A glutamate stands out from a helix of the polyhydroxyalkanoic acid system protein of a Planctomycetaceae bacterium, offering a negative charge at a site that also takes in a strand and nearby loops. The binder facing it is a 117-residue nanobody, numbered sequentially rather than by an antibody scheme. All structures and binding effects described here are computed, and none is an experimental finding.

Target sequence: MPAFNAETPHVLGQSEAVERLKSFVDNIREQFKEQVSEMNGEWDDSSLQFSLTTYGFTITGTLNVEDNRVHVDGQLPFAAVAFRGKIQQAIEQELSRALA

Starting nanobody: QVQLQESGGGLVQPGGSLRLSCAASGSNFTINAAGWYRQAPGKQREPVAISYKDVPPQYAEPVKGRFTISRDNAQNKVYLQMNSLKPEDTAVYYCWLRLSGGEPGSWGQGTQVTVSS

This is the structural model for those sequences.
């Protein structure tokens, strides 16, 4: 399965970053209703196991919150491989906004 | 593969200033995110300044108002202007870049900053 990753540094510390991202995830469907049709996730302490459907592609993975960065390791369907770079950039940009 | 080279570190008195520079060399990349990190002896590496396109720069609380991150995308350089330096700013400073193309972020080798009388 094709892999992707995203990495977003932050200066918040783990606890504040988790709080921001829980809020971001809770509102992602409404905030991006033109792009995101489904978002499911389960938090385990500072890790989120997620499934996100965007433009008909379902992306899955794990988001890990650390004291100094957020790191996503995920998988995307073969049909989306050509968009891996754009997907990674979009994820990083929105995480950067949520953590700013 | 991108190579990062920091420069501008050194010994400076408290209250002094330094400008760190990070030059990226390699082929066919754009810089999506840039950061400066530091690591003091016996401590974990921590971010001090972060720049992402179209997002306000972020600074760690101890350096707010004293440090400024900037980028020159035409020259593939990232800078950290450090003013009003304090002994607690003593650390190895690392440049970190996240590039287009999906590769993990790249680190420089680090440059020592020592703030001492």
């Amino acid at each position: 399965m094709p892999a992707f990753n995203a990495e977003t540094p932050h200066v918040l510390g783990q606890s504040e970053a988790v709080e921001r991202l829980k809020s971001f995830v809770d509102n992602i469907r409404e905030q991006f209703k033109e792009q995101v049709s489904e978002m499911n996730g389960e938090w385990d302490d500072s890790s989120l196991q997620f499934s996100l459907t965007t433009y008909g592609f379902t992306i899955t993975g794990t988001l890990n919150v650390e004291d100094n960065r957020v790191h996503v390791d995920g998988q995307l369907p073969f049909a989306a491989v050509a968009f891996r770079g754009k997907i990674q950039q979009a994820i990083e940009q929105e995480l950067s906004r949520a953590l700013a | 593969q991108v190579q990062l080279q920091e420069s501008g570190g050194g010994l400076v008195q408290p209250g002094g200033s330094l400008r760190l520079s990070c030059a990226a060399s390699g082929s066919n990349f754009t810089i999506n995110a840039a950061g400066w990190y530091r690591q003091a002896p016996g401590k974990q590496r921590e971010p001090v300044a972060i720049s992402y396109k179209d997002v306000p720069p972020q600074y760690a609380e101890p350096v707010k108002g004293r440090f400024t991150i900037s980028r020159d995308n035409a020259q593939n350089k990232v800078y950290l202007q450090m003013n009003s330096l304090k002994p607690e700013d003593t650390a190895v400073y690392y440049c970190w870049l996240r590039l287009s193309g999906g590769e993990p972020g790249s680190w420089g080798q680090g440059t020592q900053v020592t703030v001492s009388s």

In the starting design, R98 in the binder's CDR3 pairs with that glutamate, E92, while W96 lies against the target's strand at E7 and P9. In CDR2, I50 meets target P9 and H10, and Y52 and V55 rest on the helix. Framework residue P47 covers target V11 and N68. Each variant is made from the baseline, the best design so far, and compared with it.

## Threonine at 98

R98T is likely a large setback for predicted binding. The arginine forms a salt bridge with target E92 and hydrogen-bonds to target N5, including its backbone, so linking helix and strand. Threonine is short and neutral, probably unable to do either job, and the variant has no reliable bound arrangement.

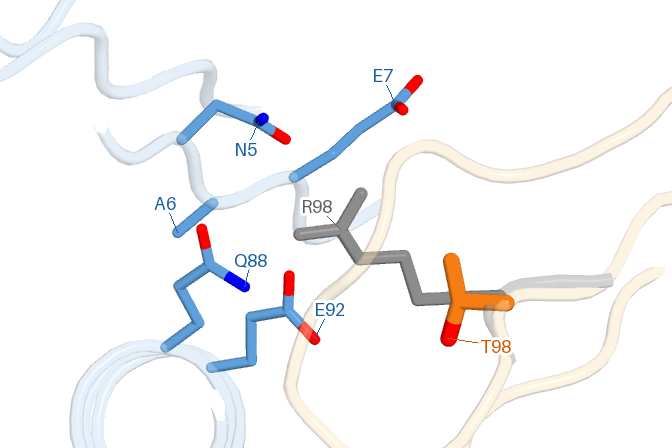
R98T laid onto the baseline pose near target N5, E7 and E92, with the old side chain gray, the new one orange and target residues blue. These views use one predicted model apiece and draw its polar contacts as dashes; some don't hold up in repeat predictions, and the text doesn't count them.

## Tyrosine at 98

The predicted change in binding for R98Y is a steep decrease. Tyrosine has more reach than threonine and can donate a hydrogen bond, yet the complex again fails to settle. Size and polarity apparently cannot stand in for a positive charge opposite target E92.

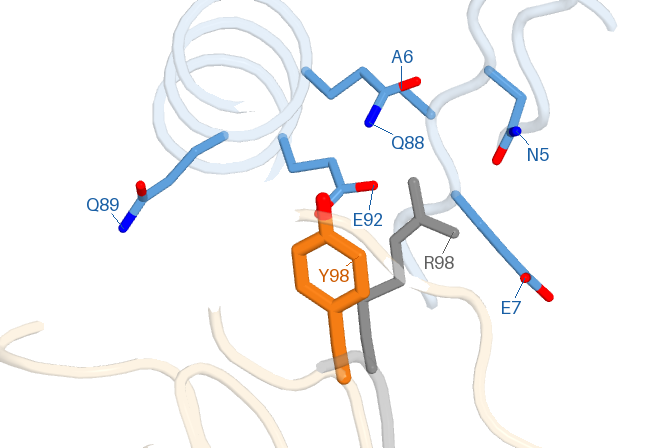
R98Y laid onto the baseline pose, with target N5, E7, Q88 and E92.

## Lysine at 59

After Y59K, modelled binding appears about unchanged. Either side chain at this CDR2 position only grazes target V11, which suggests a peripheral role. Binder Q58 gains contact with target H10 and V11, and binder R98 with target E7, to no evident benefit. The starting design remains the baseline.

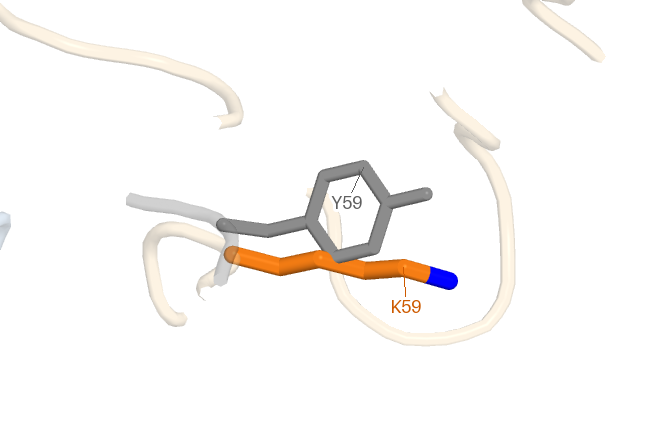
Y59K, with no target residue close enough to be drawn.

## Leucine at 98

Variant R98L behaves in the model as a severely compromised binder, with no dependable placement on the target. Leucine imitates the hydrocarbon stem of arginine but offers nothing to target E92 or N5. All the neutral replacements fare alike despite their different shapes, pointing to charge as the missing property.

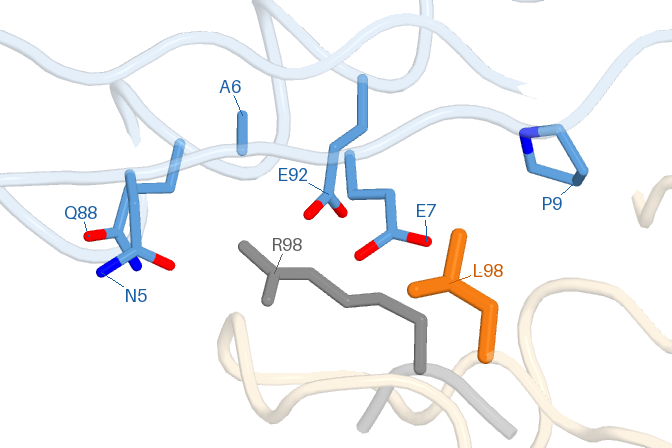
R98L beside target N5, E7, P9 and E92.

## Isoleucine at 55, lysine at 98

With V55I/R98K, predicted affinity improves greatly. Lysine keeps the salt bridge to target E92, gives up the hydrogen bonds to N5 and rests against E7, so the N5 bonds seem dispensable. Isoleucine covers target S96 and R97, as valine does. Elsewhere, binder Y52 gains a hydrogen bond to the backbone of target P9. The replacements share the credit, and both enter the baseline.

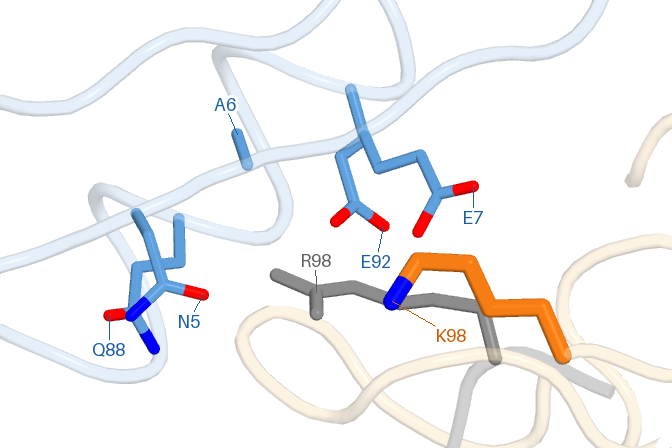
R98K among target N5, E7, Q88 and E92.

## Valine at 50, asparagine at 100

I50V/S100N is likely a setback in the prediction. Binder I50 spans target P9, H10 and V11, whereas the shorter valine loses H10. In CDR3, S100 skims target E92 and asparagine finds no lasting partner. Binder A33 comes against target P9, but this does not compensate. Poorer filling at position 50 is a plausible cause, though either replacement could be responsible.

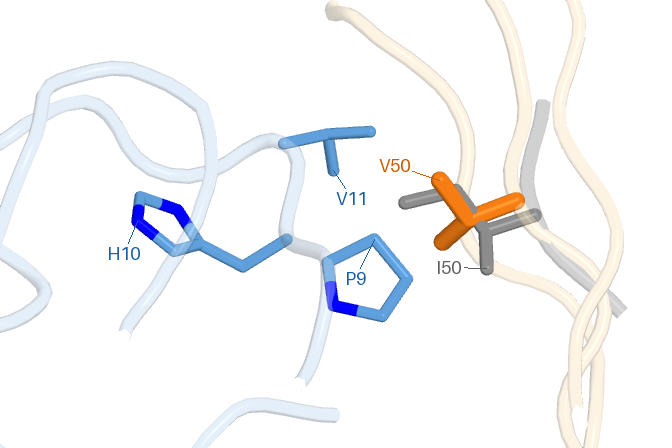
I50V facing target P9, H10 and V11.

## Arginine at 98, valine at 101

For K98R/G101V, the computed change in binding is a decrease. Arginine retains the salt bridge to target E92 and hydrogen-bonds to the backbone of E7. Valine, in CDR3, trades the glycine's backbone hydrogen bond to target Q88 for side-chain contact with Q88, Q89 and E92. Binder Y52 also loses its bond to the target P9 backbone, which may matter more than the added contact. The blame cannot be divided.

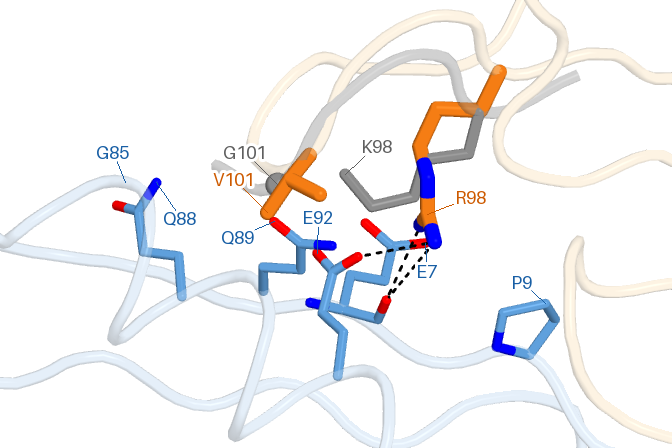
K98R/G101V with target E7, P9, Q88, Q89 and E92.

## Phenylalanine at 52, lysine at 101

Binding after Y52F/G101K is predicted to be sharply reduced, and no trustworthy complex emerges. Binder Y52 lies against target P9, S96 and A100 while hydrogen-bonding to the P9 backbone. Phenylalanine keeps the ring but lacks the hydroxyl, the probable donor. Lysine meanwhile adds bulk and charge where glycine's backbone bonds to target Q88, so the hydroxyl is only one suspect.

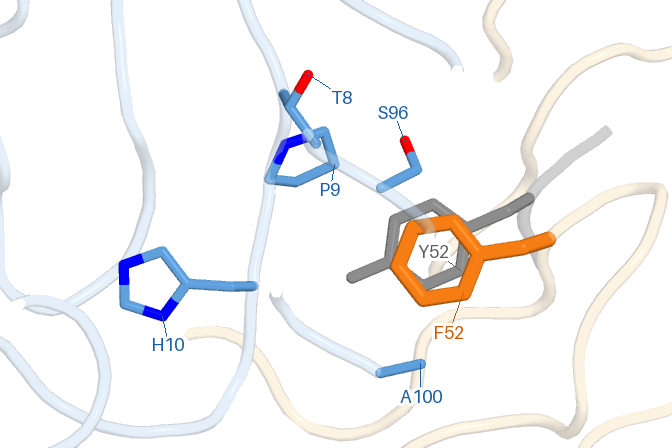
Y52F among target T8, P9, H10, S96 and A100.

## Alanine at 58

Variant Q58A is modelled as an improved binder. Glutamine and alanine at this CDR2 position both touch target A100, so the contacts do not explain the gain. Possibly a methyl group suits that small nonpolar partner without the cost of confining a flexible, polar side chain. A58 joins the baseline.

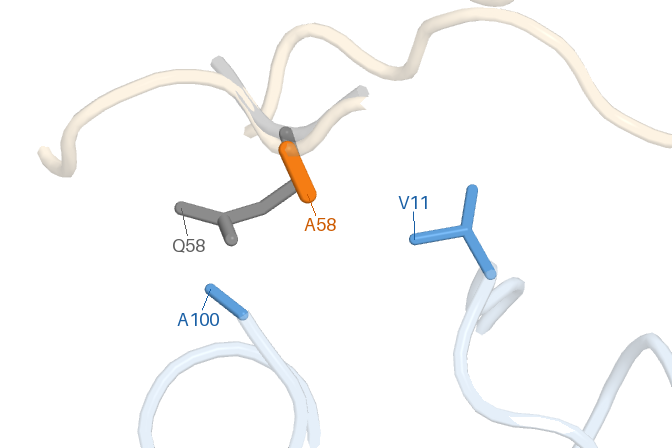
Q58A near target V11 and A100.

## Leucine at 50

With I50L, computed affinity worsens. Leucine reaches the same target residues, P9, H10 and V11, but its neighbors shift. Binder Y52 loses target P9, hydrogen bond included, and A100, and meets Q93 instead. New contacts from binder K53 to target Q93 and binder A60 to target V11 do not make up for it. Isoleucine's particular shape may help seat the tyrosine.

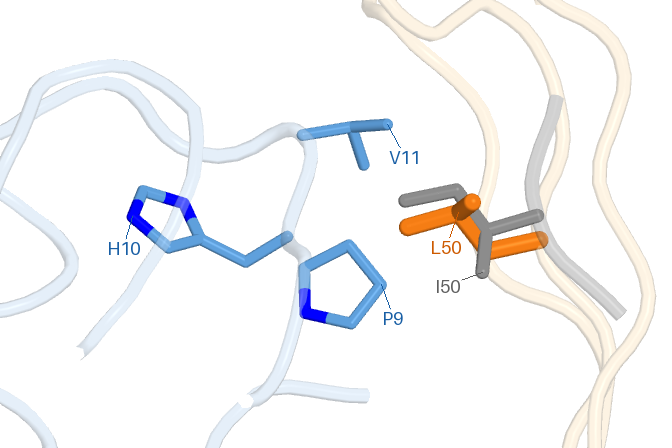
I50L against target P9, H10 and V11.

## Glycine at 55

I55G is likely a major setback for modelled binding. Isoleucine rests on S96 and R97 of the target helix, while glycine keeps no steady hold there. The loss of nonpolar cover, perhaps with added flexibility in CDR2, is the probable cost.

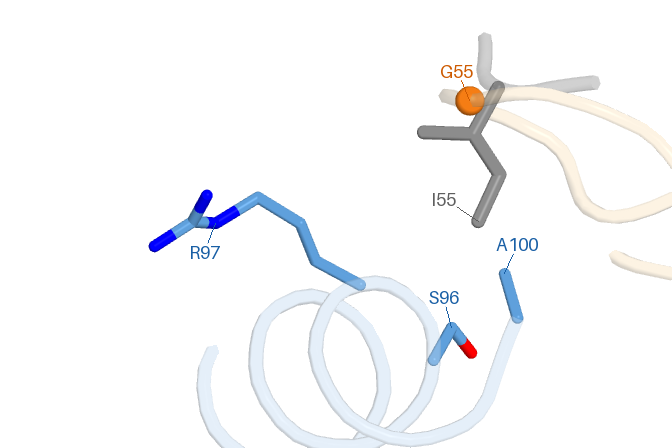
I55G opposite target S96, R97 and A100.

## Isoleucine at 33, proline at 101

The predicted change in binding for A33I/G101P is an increase. In CDR1, alanine has no regular partner, but isoleucine reaches the nonpolar ring of target P9. G101 only brushes target Q88, Q89 and E92 in this baseline, whereas proline sits against Q88 and Q89 and may stiffen CDR3. Binder Y52 adds contact with target T8. Neither replacement is tested alone, and both are carried forward.

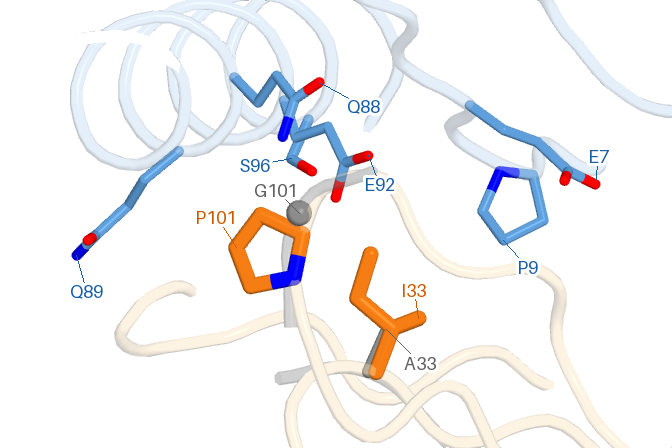
A33I/G101P with target P9, Q88, Q89 and E92.

## Valine at 55, histidine at 59

After I55V/Y59H, predicted binding seems essentially unchanged. Valine still covers target S96 and R97, and histidine, like tyrosine, scarcely reaches V11. Binder A60 gains contact with target V11 as Y52 stops packing against P9. Either branched side chain appears adequate at 55, hinting that lysine contributes more to the earlier V55I/R98K gain. The baseline is retained.

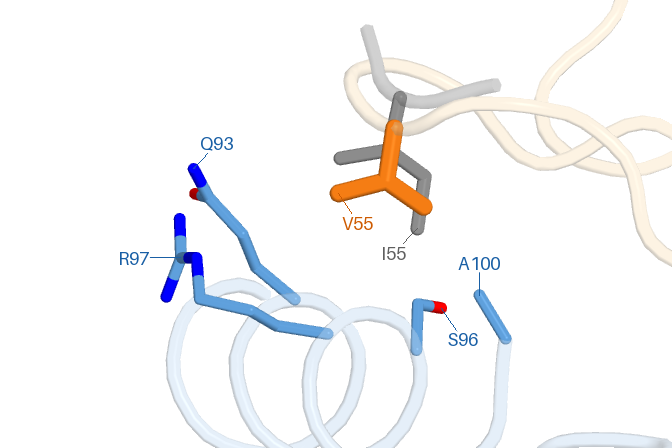
I55V beside target Q93, S96, R97 and A100.

## Aspartate at 52, arginine at 98

Variant Y52D/K98R behaves in the model as a badly compromised binder, with no convincing bound position. Aspartate lacks the ring that covers target T8, P9, S96 and A100, and cannot normally donate a hydrogen bond to the P9 backbone. Arginine at 98 pairs with target E92 in other designs, so aspartate is the likelier culprit, though it is not isolated.

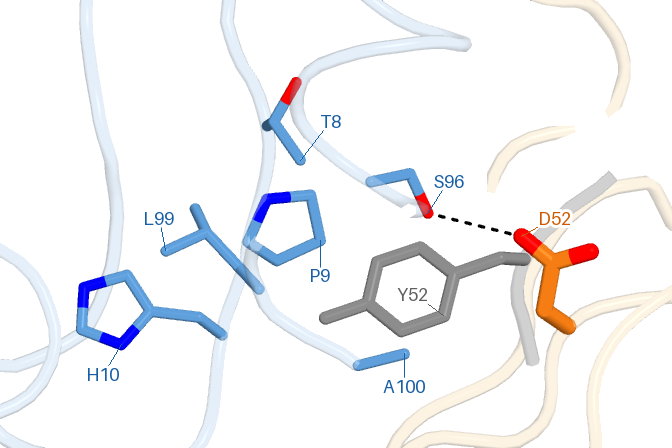
Y52D among target T8, P9, S96 and A100.

## Tyrosine at 32, proline at 53

With N32Y/K53P, computed affinity is roughly maintained. In CDR1, tyrosine hydrogen-bonds to target E92, which asparagine hardly reaches. In CDR2, proline forfeits the backbone hydrogen bond that K53 makes to target Q93. Binder K98 gains a bond to the target E7 backbone, while Y52 loses packing against T8 and P9. Gains and losses may cancel, and the baseline stands.

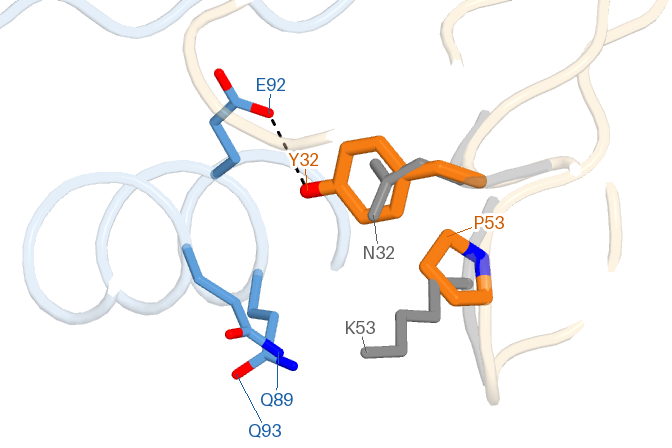
N32Y/K53P near target Q89, E92 and Q93.

## Glycine at 52, glutamate at 102

Binding after Y52G/G102E is predicted to fall greatly, and the complex cannot be placed with confidence. Glycine removes the whole side chain that links the target's strand and helix. In CDR3, G102 bonds through its backbone to target E92, so glutamate there could bring like charges together. Either replacement might suffice to cause the loss.

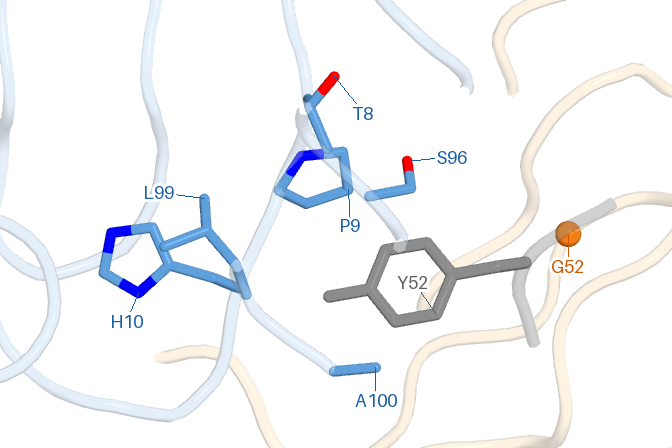
Y52G with target T8, P9, S96 and A100.

## What the target asks of a binder

The best design overall carries A33I/V55I/Q58A/R98K/G101P. It has a confidently modelled interface and is predicted to bind far better than the start.

Final nanobody: QVQLQESGGGLVQPGGSLRLSCAASGSNFTINIAGWYRQAPGKQREPVAISYKDIPPAYAEPVKGRFTISRDNAQNKVYLQMNSLKPEDTAVYYCWLKLSPGEPGSWGQGTQVTVSS

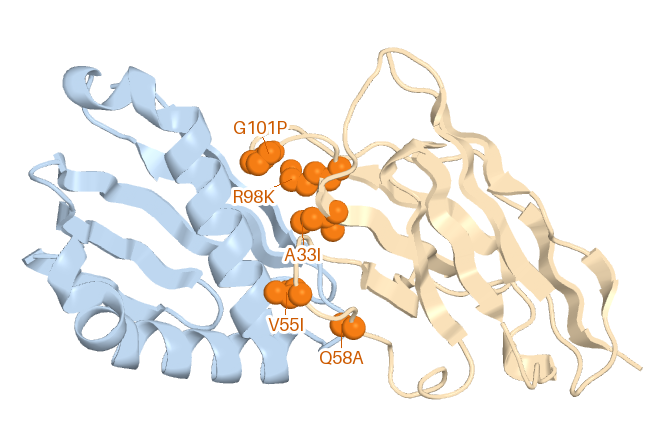
The final complex, with the target pale blue, the binder pale orange and side chains that differ from the start as orange spheres.

The predictions favor a positive charge at binder position 98, opposite target E92, with lysine in the best designs. They favor tyrosine at 52, lying between strand and helix and bonding to the backbone of target P9, although every replacement of it comes with a second change. Around target P9, they favor nonpolar cover from isoleucine at 50, alongside I33 and the untested W96.

Along the target helix, the preference is for isoleucine or valine at binder position 55, over S96 and R97, and for alanine at 58, by A100 just beyond. Proline at binder position 101, against target Q88 and Q89, is favored in combination with I33. Position 59 appears tolerant.

The predictions argue against neutral residues at 98, glycine at 55, leucine at 50 and, less certainly, valine at 50, the loss of Y52, or an acid at 102. Added contacts alone are a poor guide, since several variants gain them without any predicted benefit.